User: The target is an EthD family reductase from Alphaproteobacteria: MARMVIIYRKPADVEAFERHYFETHVPLVRKIPGFRKYEISRGPVAVLAGSPDVHLVATVYFDDFEAMKRGFASPEGQAAGADRRIYAPDDSGVQIFAFDDHAV
The starting binder is an antibody Fv: VH: EVQLVQSGAEVKKPGSSVKVSCKASGYTFSTSEISWVRQAPGQGLEWMGVIIIFFDATNYAQKFQGRVTITADESTSTAYMELSSLRSEDTAVYYCARLKRQGSLYLDYWGQGTLVTVSS VL: NFMLTQPHSVSESPGKTVTISCTRSSGSINKYGVQWYQQRPGSAPTTVIYEGKKRFSGVPDRFSGSIDSSSNSASLTISGLKTEDEADYYCQSENGPPISLVFGGGTKLTVL
Where do they meet?

Expert: At a mostly helical site with some strand. Numbering is sequential along each chain. In CDR-H2, VH F54 lies against target K69 and A98, VH F55 against target M4, K69 and F72, and VH A57 against target A73, while VH N59 hydrogen-bonds to target Q78. In CDR-H3, VH Q102 meets target D91. Target R85 touches VH L105, sits near the like-charged VH R101 and forms a salt bridge with VL E94 in CDR-L3. All structures and binding effects here are computed predictions, not laboratory measurements.

User: What does VL E to A at position 94 do?

Expert: Predicted affinity falls sharply. Alanine removes the carboxylate that pairs with target R85, and the binder can no longer be placed reliably. That salt bridge probably helps anchor the starting pose. The starting design remains the baseline.

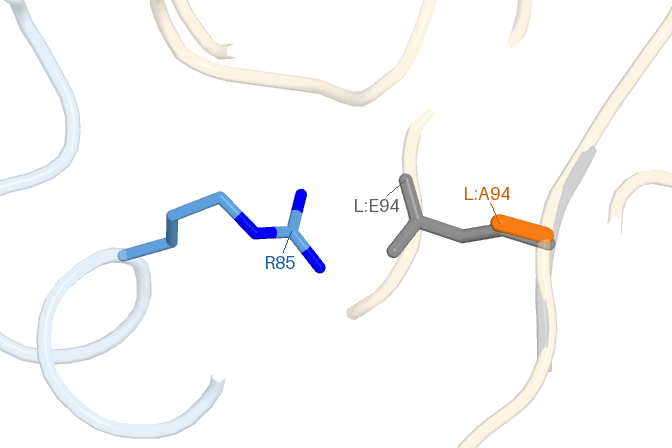
VL E to A at position 94, overlaid on the earlier pose, with the old side chain gray, the new one orange and target R85 blue. Here and below, any dashes link polar atoms that lie close in one sampled model; a bond that most other predictions lack is treated as absent in the text.

User: What about VH F to V at position 54, A to L at 57 and L to K at 105, with VL E to D at 94?

Expert: The modelled interaction gets much weaker, so the baseline stays. The original residues touch target K69, A98, A73 and R85, but the variant's placement is too uncertain to read new contacts. Losing an aromatic ring or putting lysine beside target R85 could each hurt, though this round cannot separate the mutations.

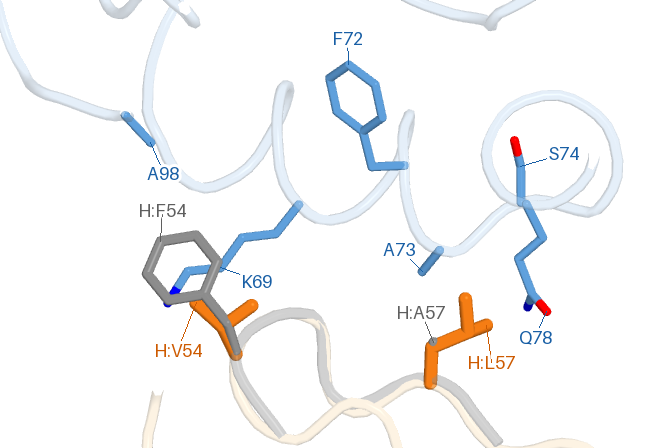
VH F to V at position 54 and A to L at 57, overlaid on the earlier pose near target K69, F72, A73, S74, Q78 and A98.

User: And VH I to Q at position 52?

Expert: Predicted binding is stronger. Isoleucine at this CDR-H2 position has no lasting contact, whereas glutamine hydrogen-bonds to target Q78, and VH N59 loses its own bond to that residue. Amides can both donate and accept hydrogen bonds, and position 52 may be the better place to offer one. VH Q52 joins the baseline.

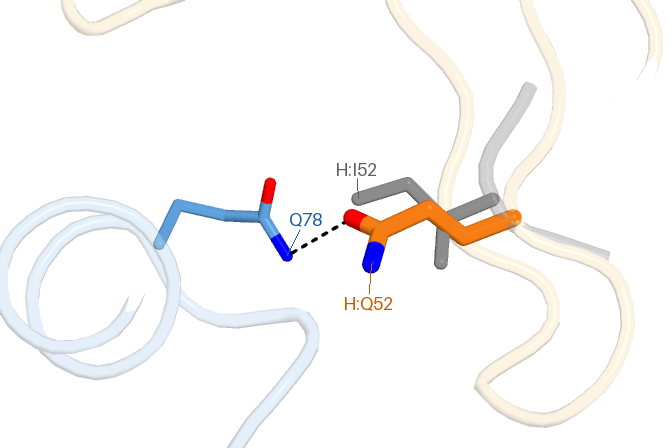
VH I to Q at position 52, beside target Q78.

User: How does VH Q to W at position 102 fare alongside VL I to S at 29, G to Q at 33 and I to L at 99?

Expert: Predicted affinity rises, and all four mutations enter the baseline. The pose shifts: VH Q102 hydrogen-bonds to target D91, but the tryptophan replacing it settles against target M4, F72 and I96, a hydrophobic patch suited to a broad ring. In CDR-L1, VL Q33 gains a hydrogen bond to the backbone of target P89, while VL position 29 stays out of contact. VL position 99 loses a faint touch on target R85.

Elsewhere, VH R101 trades its closeness to target R85 for a salt bridge with target D91, VL E51 approaches that same acid, and VH G103 loses a backbone hydrogen bond to target P89. The tryptophan is a plausible contributor, but its effect is not isolated.

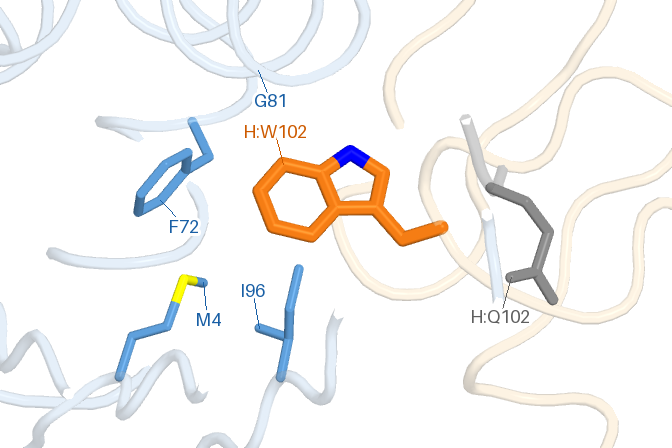
VH Q to W at position 102, with the old binder overlaid on the new pose, near target M4, F72, G81 and I96.

User: What happens with VH F to G at position 55?

Expert: Predicted binding is far weaker. Glycine has nothing to replace the ring lying against target M4, K69 and F72, and no dependable pose emerges. This suggests the phenylalanine is a hydrophobic anchor, and the baseline keeps it.

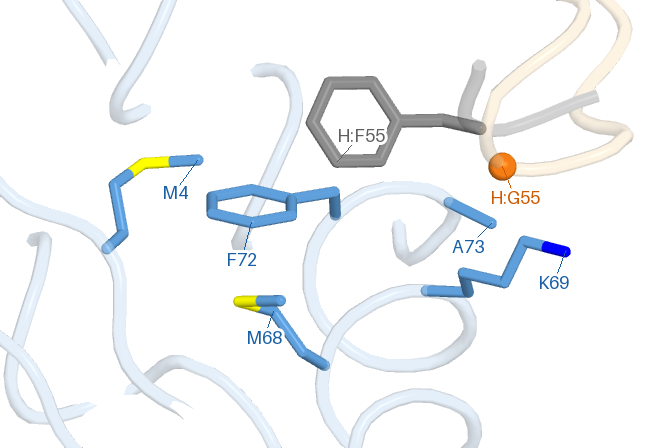
VH F to G at position 55, with target M4, M68, K69, F72 and A73.

User: And VH S to R at position 104?

Expert: The modelled interaction gets weaker. Serine in this part of CDR-H3 hydrogen-bonds to target D91. Arginine might seem a natural partner for that acid, but it only grazes target R85, and the salt bridge from VH R101 to target D91 disappears too. A short hydroxyl side chain seems to fit better, and serine stays.

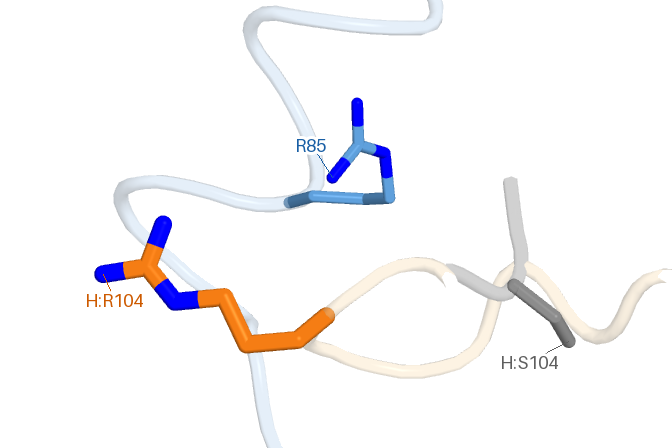
VH S to R at position 104, with the old binder overlaid on the new pose, near target R85.

User: What comes of VH Q to N at position 52, A to S at 57 and G to P at 103, plus VL Y to Q at 32?

Expert: Predicted affinity falls steeply, and none is kept. In the baseline, VH Q52 bonds to target Q78, VH A57 meets target A73, VH G103 brushes target R84 and R85, and VL Y32 has no regular partner. The variant has no trustworthy placement. A shorter amide or a proline-stiffened loop might be responsible, but that is conjecture.

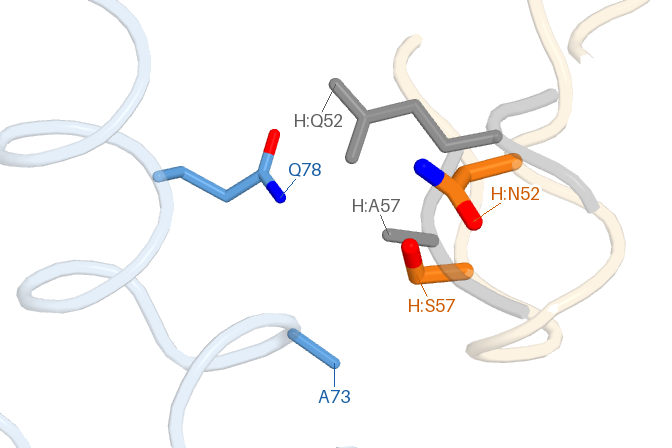
VH A to S at position 57 and Q to N at 52, overlaid on the earlier pose near target A73 and Q78.

User: What does VH F to I at position 55 give?

Expert: Predicted binding is weaker, so phenylalanine remains. Isoleucine still meets target K69 and F72 and adds target A73, but loses target M4. Its milder penalty compared with glycine suggests that hydrophobic bulk does part of the job, while the longer ring reaches further into the patch.

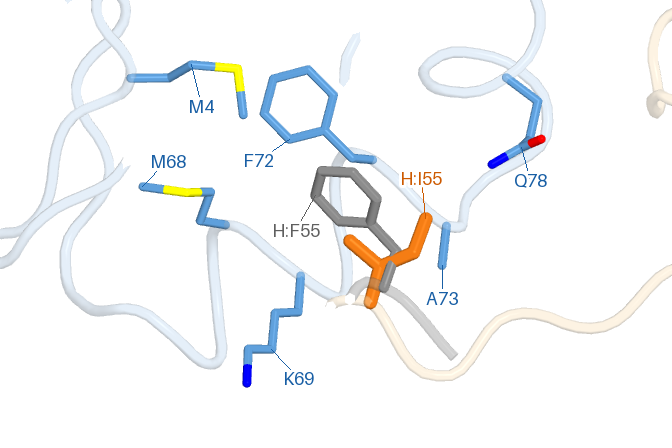
VH F to I at position 55, with target M4, M68, K69, F72, A73 and Q78.

User: And VH A to M at position 57?

Expert: The modelled interaction gets much weaker. Methionine keeps alanine's contact with target A73 and extends to target Q78, which loses its hydrogen bond to VH Q52. The longer side chain probably crowds that polar pairing, so added contact can carry a cost. The baseline retains alanine.

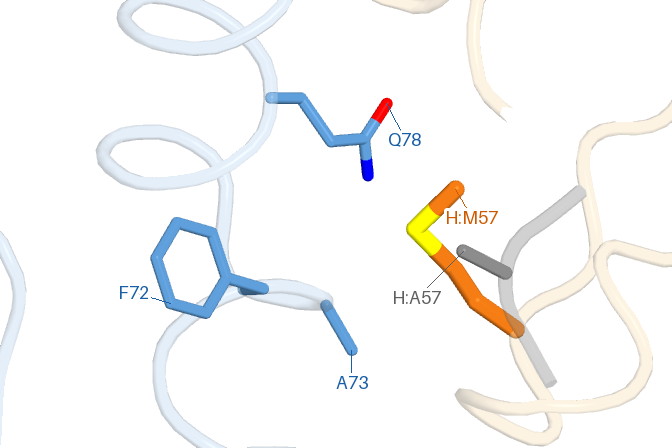
VH A to M at position 57, with target F72, A73 and Q78.

User: How about a round with VH Q to Y at position 52, F to Q at 54, A to W at 57 and R to H at 101?

Expert: Predicted affinity falls a long way, leaving the baseline unchanged. The mutations replace the hydrogen-bond partner of target Q78, the ring against target F65, K69 and A98, the methyl against target A73 and the salt-bridge partner of target D91. New contacts cannot be assigned with confidence. Crowding in CDR-H2 is plausible, but no single mutation can be blamed.

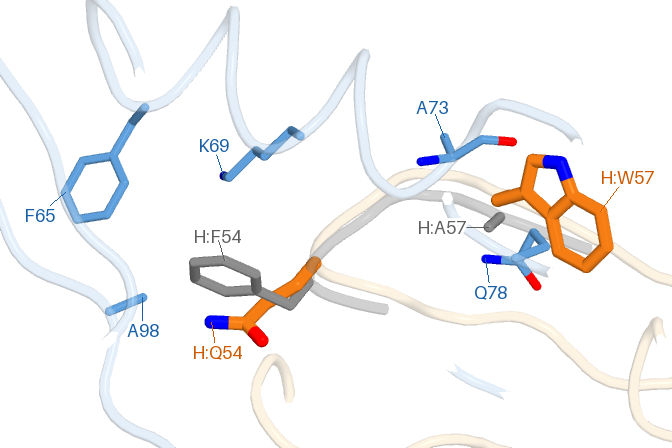
VH F to Q at position 54 and A to W at 57, overlaid on the earlier pose near target F65, K69, A73, Q78 and A98.

User: What about VH E to D at position 33, Q to S at 52 and W to Q at 102, with VL Q to G at 33?

Expert: Predicted binding is much weaker, and the baseline holds. VH S52 lacks the bond to target Q78, and VL G33 the bond to target P89. VH Q102 only skims target R85, D90 and D91, abandoning the tryptophan's hydrophobic patch. VH position 33 has no stable contact either way. The pose shifts, taking VH R101 from target D91 back toward target R85. These losses may well act together.

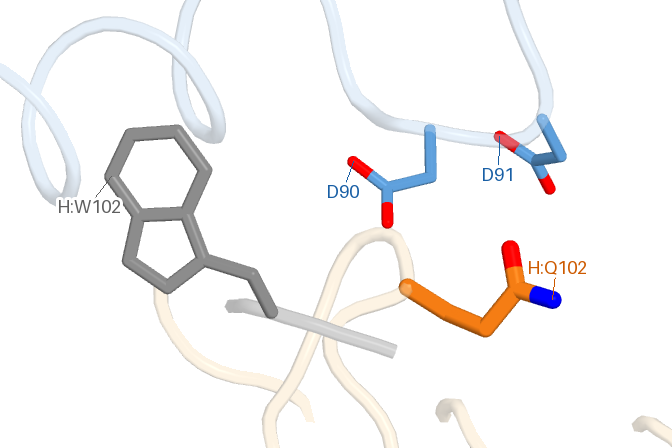
VH W to Q at position 102, with the old binder overlaid on the new pose, near target D90 and D91.

User: And VH R to S at position 101?

Expert: Predicted affinity rises, and VH S101 joins the baseline. Serine gives up the salt bridge to target D91 and makes no persistent contact itself. However, target D90 gains a hydrogen bond from VL Q33 and a salt bridge from VL K54 in CDR-L2. Removing the long arginine may let VL settle against this acidic stretch.

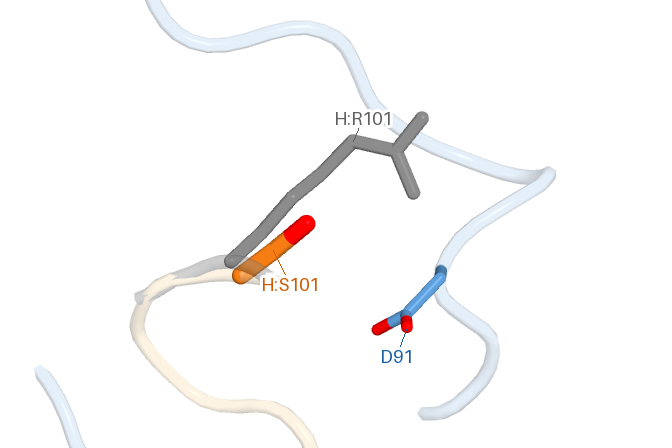
VH R to S at position 101, with target D91.

User: What follows from VH F to Y at position 55 and Y to L at 106, with VL Y to R at 32 and L to F at 99?

Expert: The modelled interaction gets far weaker, so none carries forward. VH Y55 meets the same target M4, K69 and F72, and VL F99 rests against target R85, as the leucine does in the current baseline. VH position 106 loses a slight touch on target D91, and VL position 32 stays unengaged. Target D90 loses its bonds to VL Q33 and K54. That loss, or a hydroxyl in a hydrophobic patch, could matter, but the cause is unresolved.

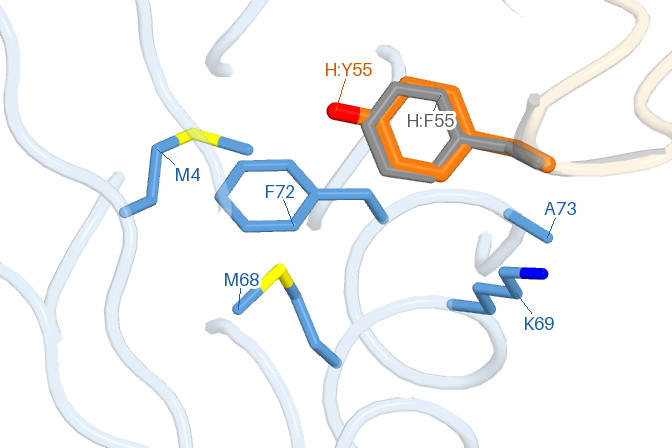
VH F to Y at position 55, with target M4, M68, K69, F72 and A73.

User: And VH Q to S at position 52 and G to I at 103, with VL F to P at 56 and E to D at 94?

Expert: Predicted affinity falls heavily, and the baseline stands. VH I103 lies against target R84 and I96, where glycine only brushes R84, but VH S52 loses the bond to target Q78. Target D90 also loses contact with VL Q33 and E51. Neither mutated VL position holds the target before or after, so the early VL E94 salt bridge is already absent. The added hydrophobic contact apparently cannot offset the other changes.

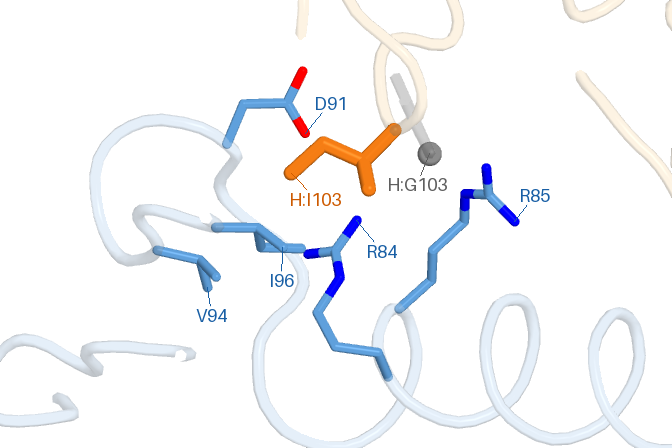
VH G to I at position 103, with target R84, R85, D91, V94 and I96.

User: What does VH Y to H at position 106 do?

Expert: Predicted binding is about the same, and tyrosine stays. Either ring at this CDR-H3 position only grazes target D91. Target D90 loses its contacts with VL Q33, E51 and K54, and the contacts do not explain why this costs so little.

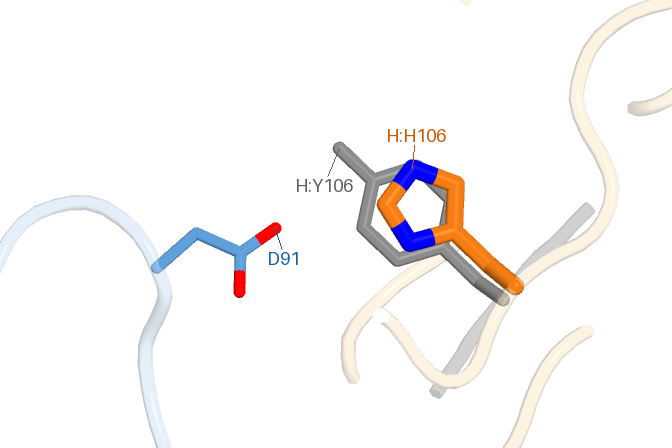
VH Y to H at position 106, with target D91.

User: And VH Y to N at position 106?

Expert: Predicted affinity is essentially level, so the baseline is kept. Asparagine loses the faint contact with target D91. VL Q33 loses its bond to target D90, and VL E51 its packing there and its bond to the backbone of target D91. VH position 106 appears tolerant, and these VL contacts may be dispensable.

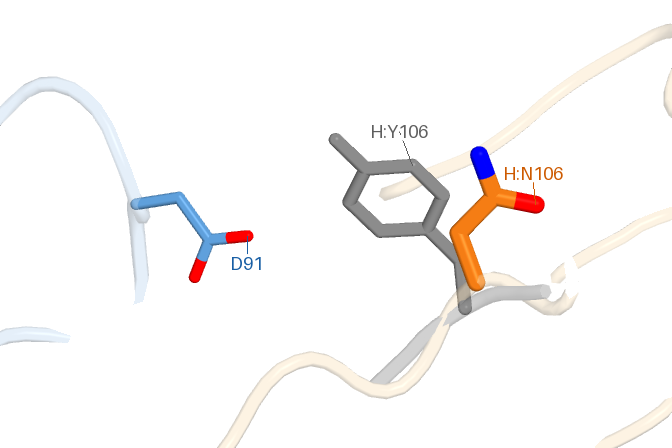
VH Y to N at position 106, with target D91.

User: Which design comes out best, and what does this target want?

Expert: The best carries VH Q52, S101 and W102 with VL S29, Q33 and L99. Its predicted binding is far stronger than the starting design's, with a confidently modelled interface. Its sequence is: VH: EVQLVQSGAEVKKPGSSVKVSCKASGYTFSTSEISWVRQAPGQGLEWMGVIQIFFDATNYAQKFQGRVTITADESTSTAYMELSSLRSEDTAVYYCARLKSWGSLYLDYWGQGTLVTVSS VL: NFMLTQPHSVSESPGKTVTISCTRSSGSSNKYQVQWYQQRPGSAPTTVIYEGKKRFSGVPDRFSGSIDSSSNSASLTISGLKTEDEADYYCQSENGPPLSLVFGGGTKLTVL

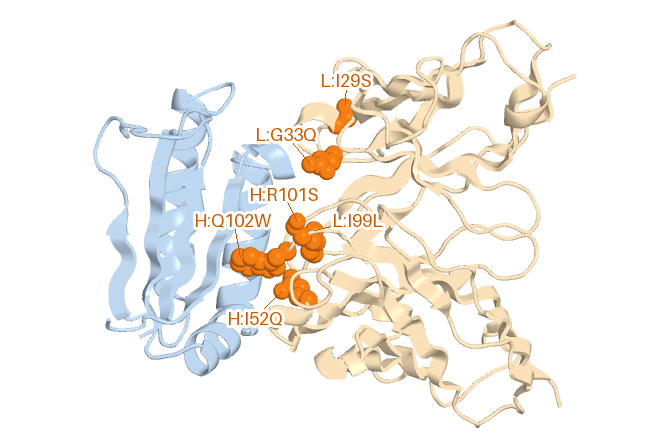
The whole final complex, with the target pale blue, the binder pale orange and side chains that differ from the start as orange spheres.

The predictions favor aromatic rings on the target's hydrophobic surface: VH F54 against target F65, K69 and A98, VH F55 against target M4, K69 and F72, and VH W102 against target M4, F72 and I96. The evidence is cleanest for VH F55, since the others change only in groups. They also favor glutamine at VH 52 for target Q78, a small alanine at VH 57, and serine at VH 104 for target D91.

Around that core, VH L105 and VL L99 lie against target R85, and serine is preferred to arginine at VH 101. The polar VL Q33 and positive VL K54 engage the target's P89 and D90 loop, though the D90 bonds can go without a clear penalty. The predictions argue against shrinking VH F55, putting methionine at VH 57 or arginine at VH 104, and removing the charge of VL E94 while it pairs with target R85.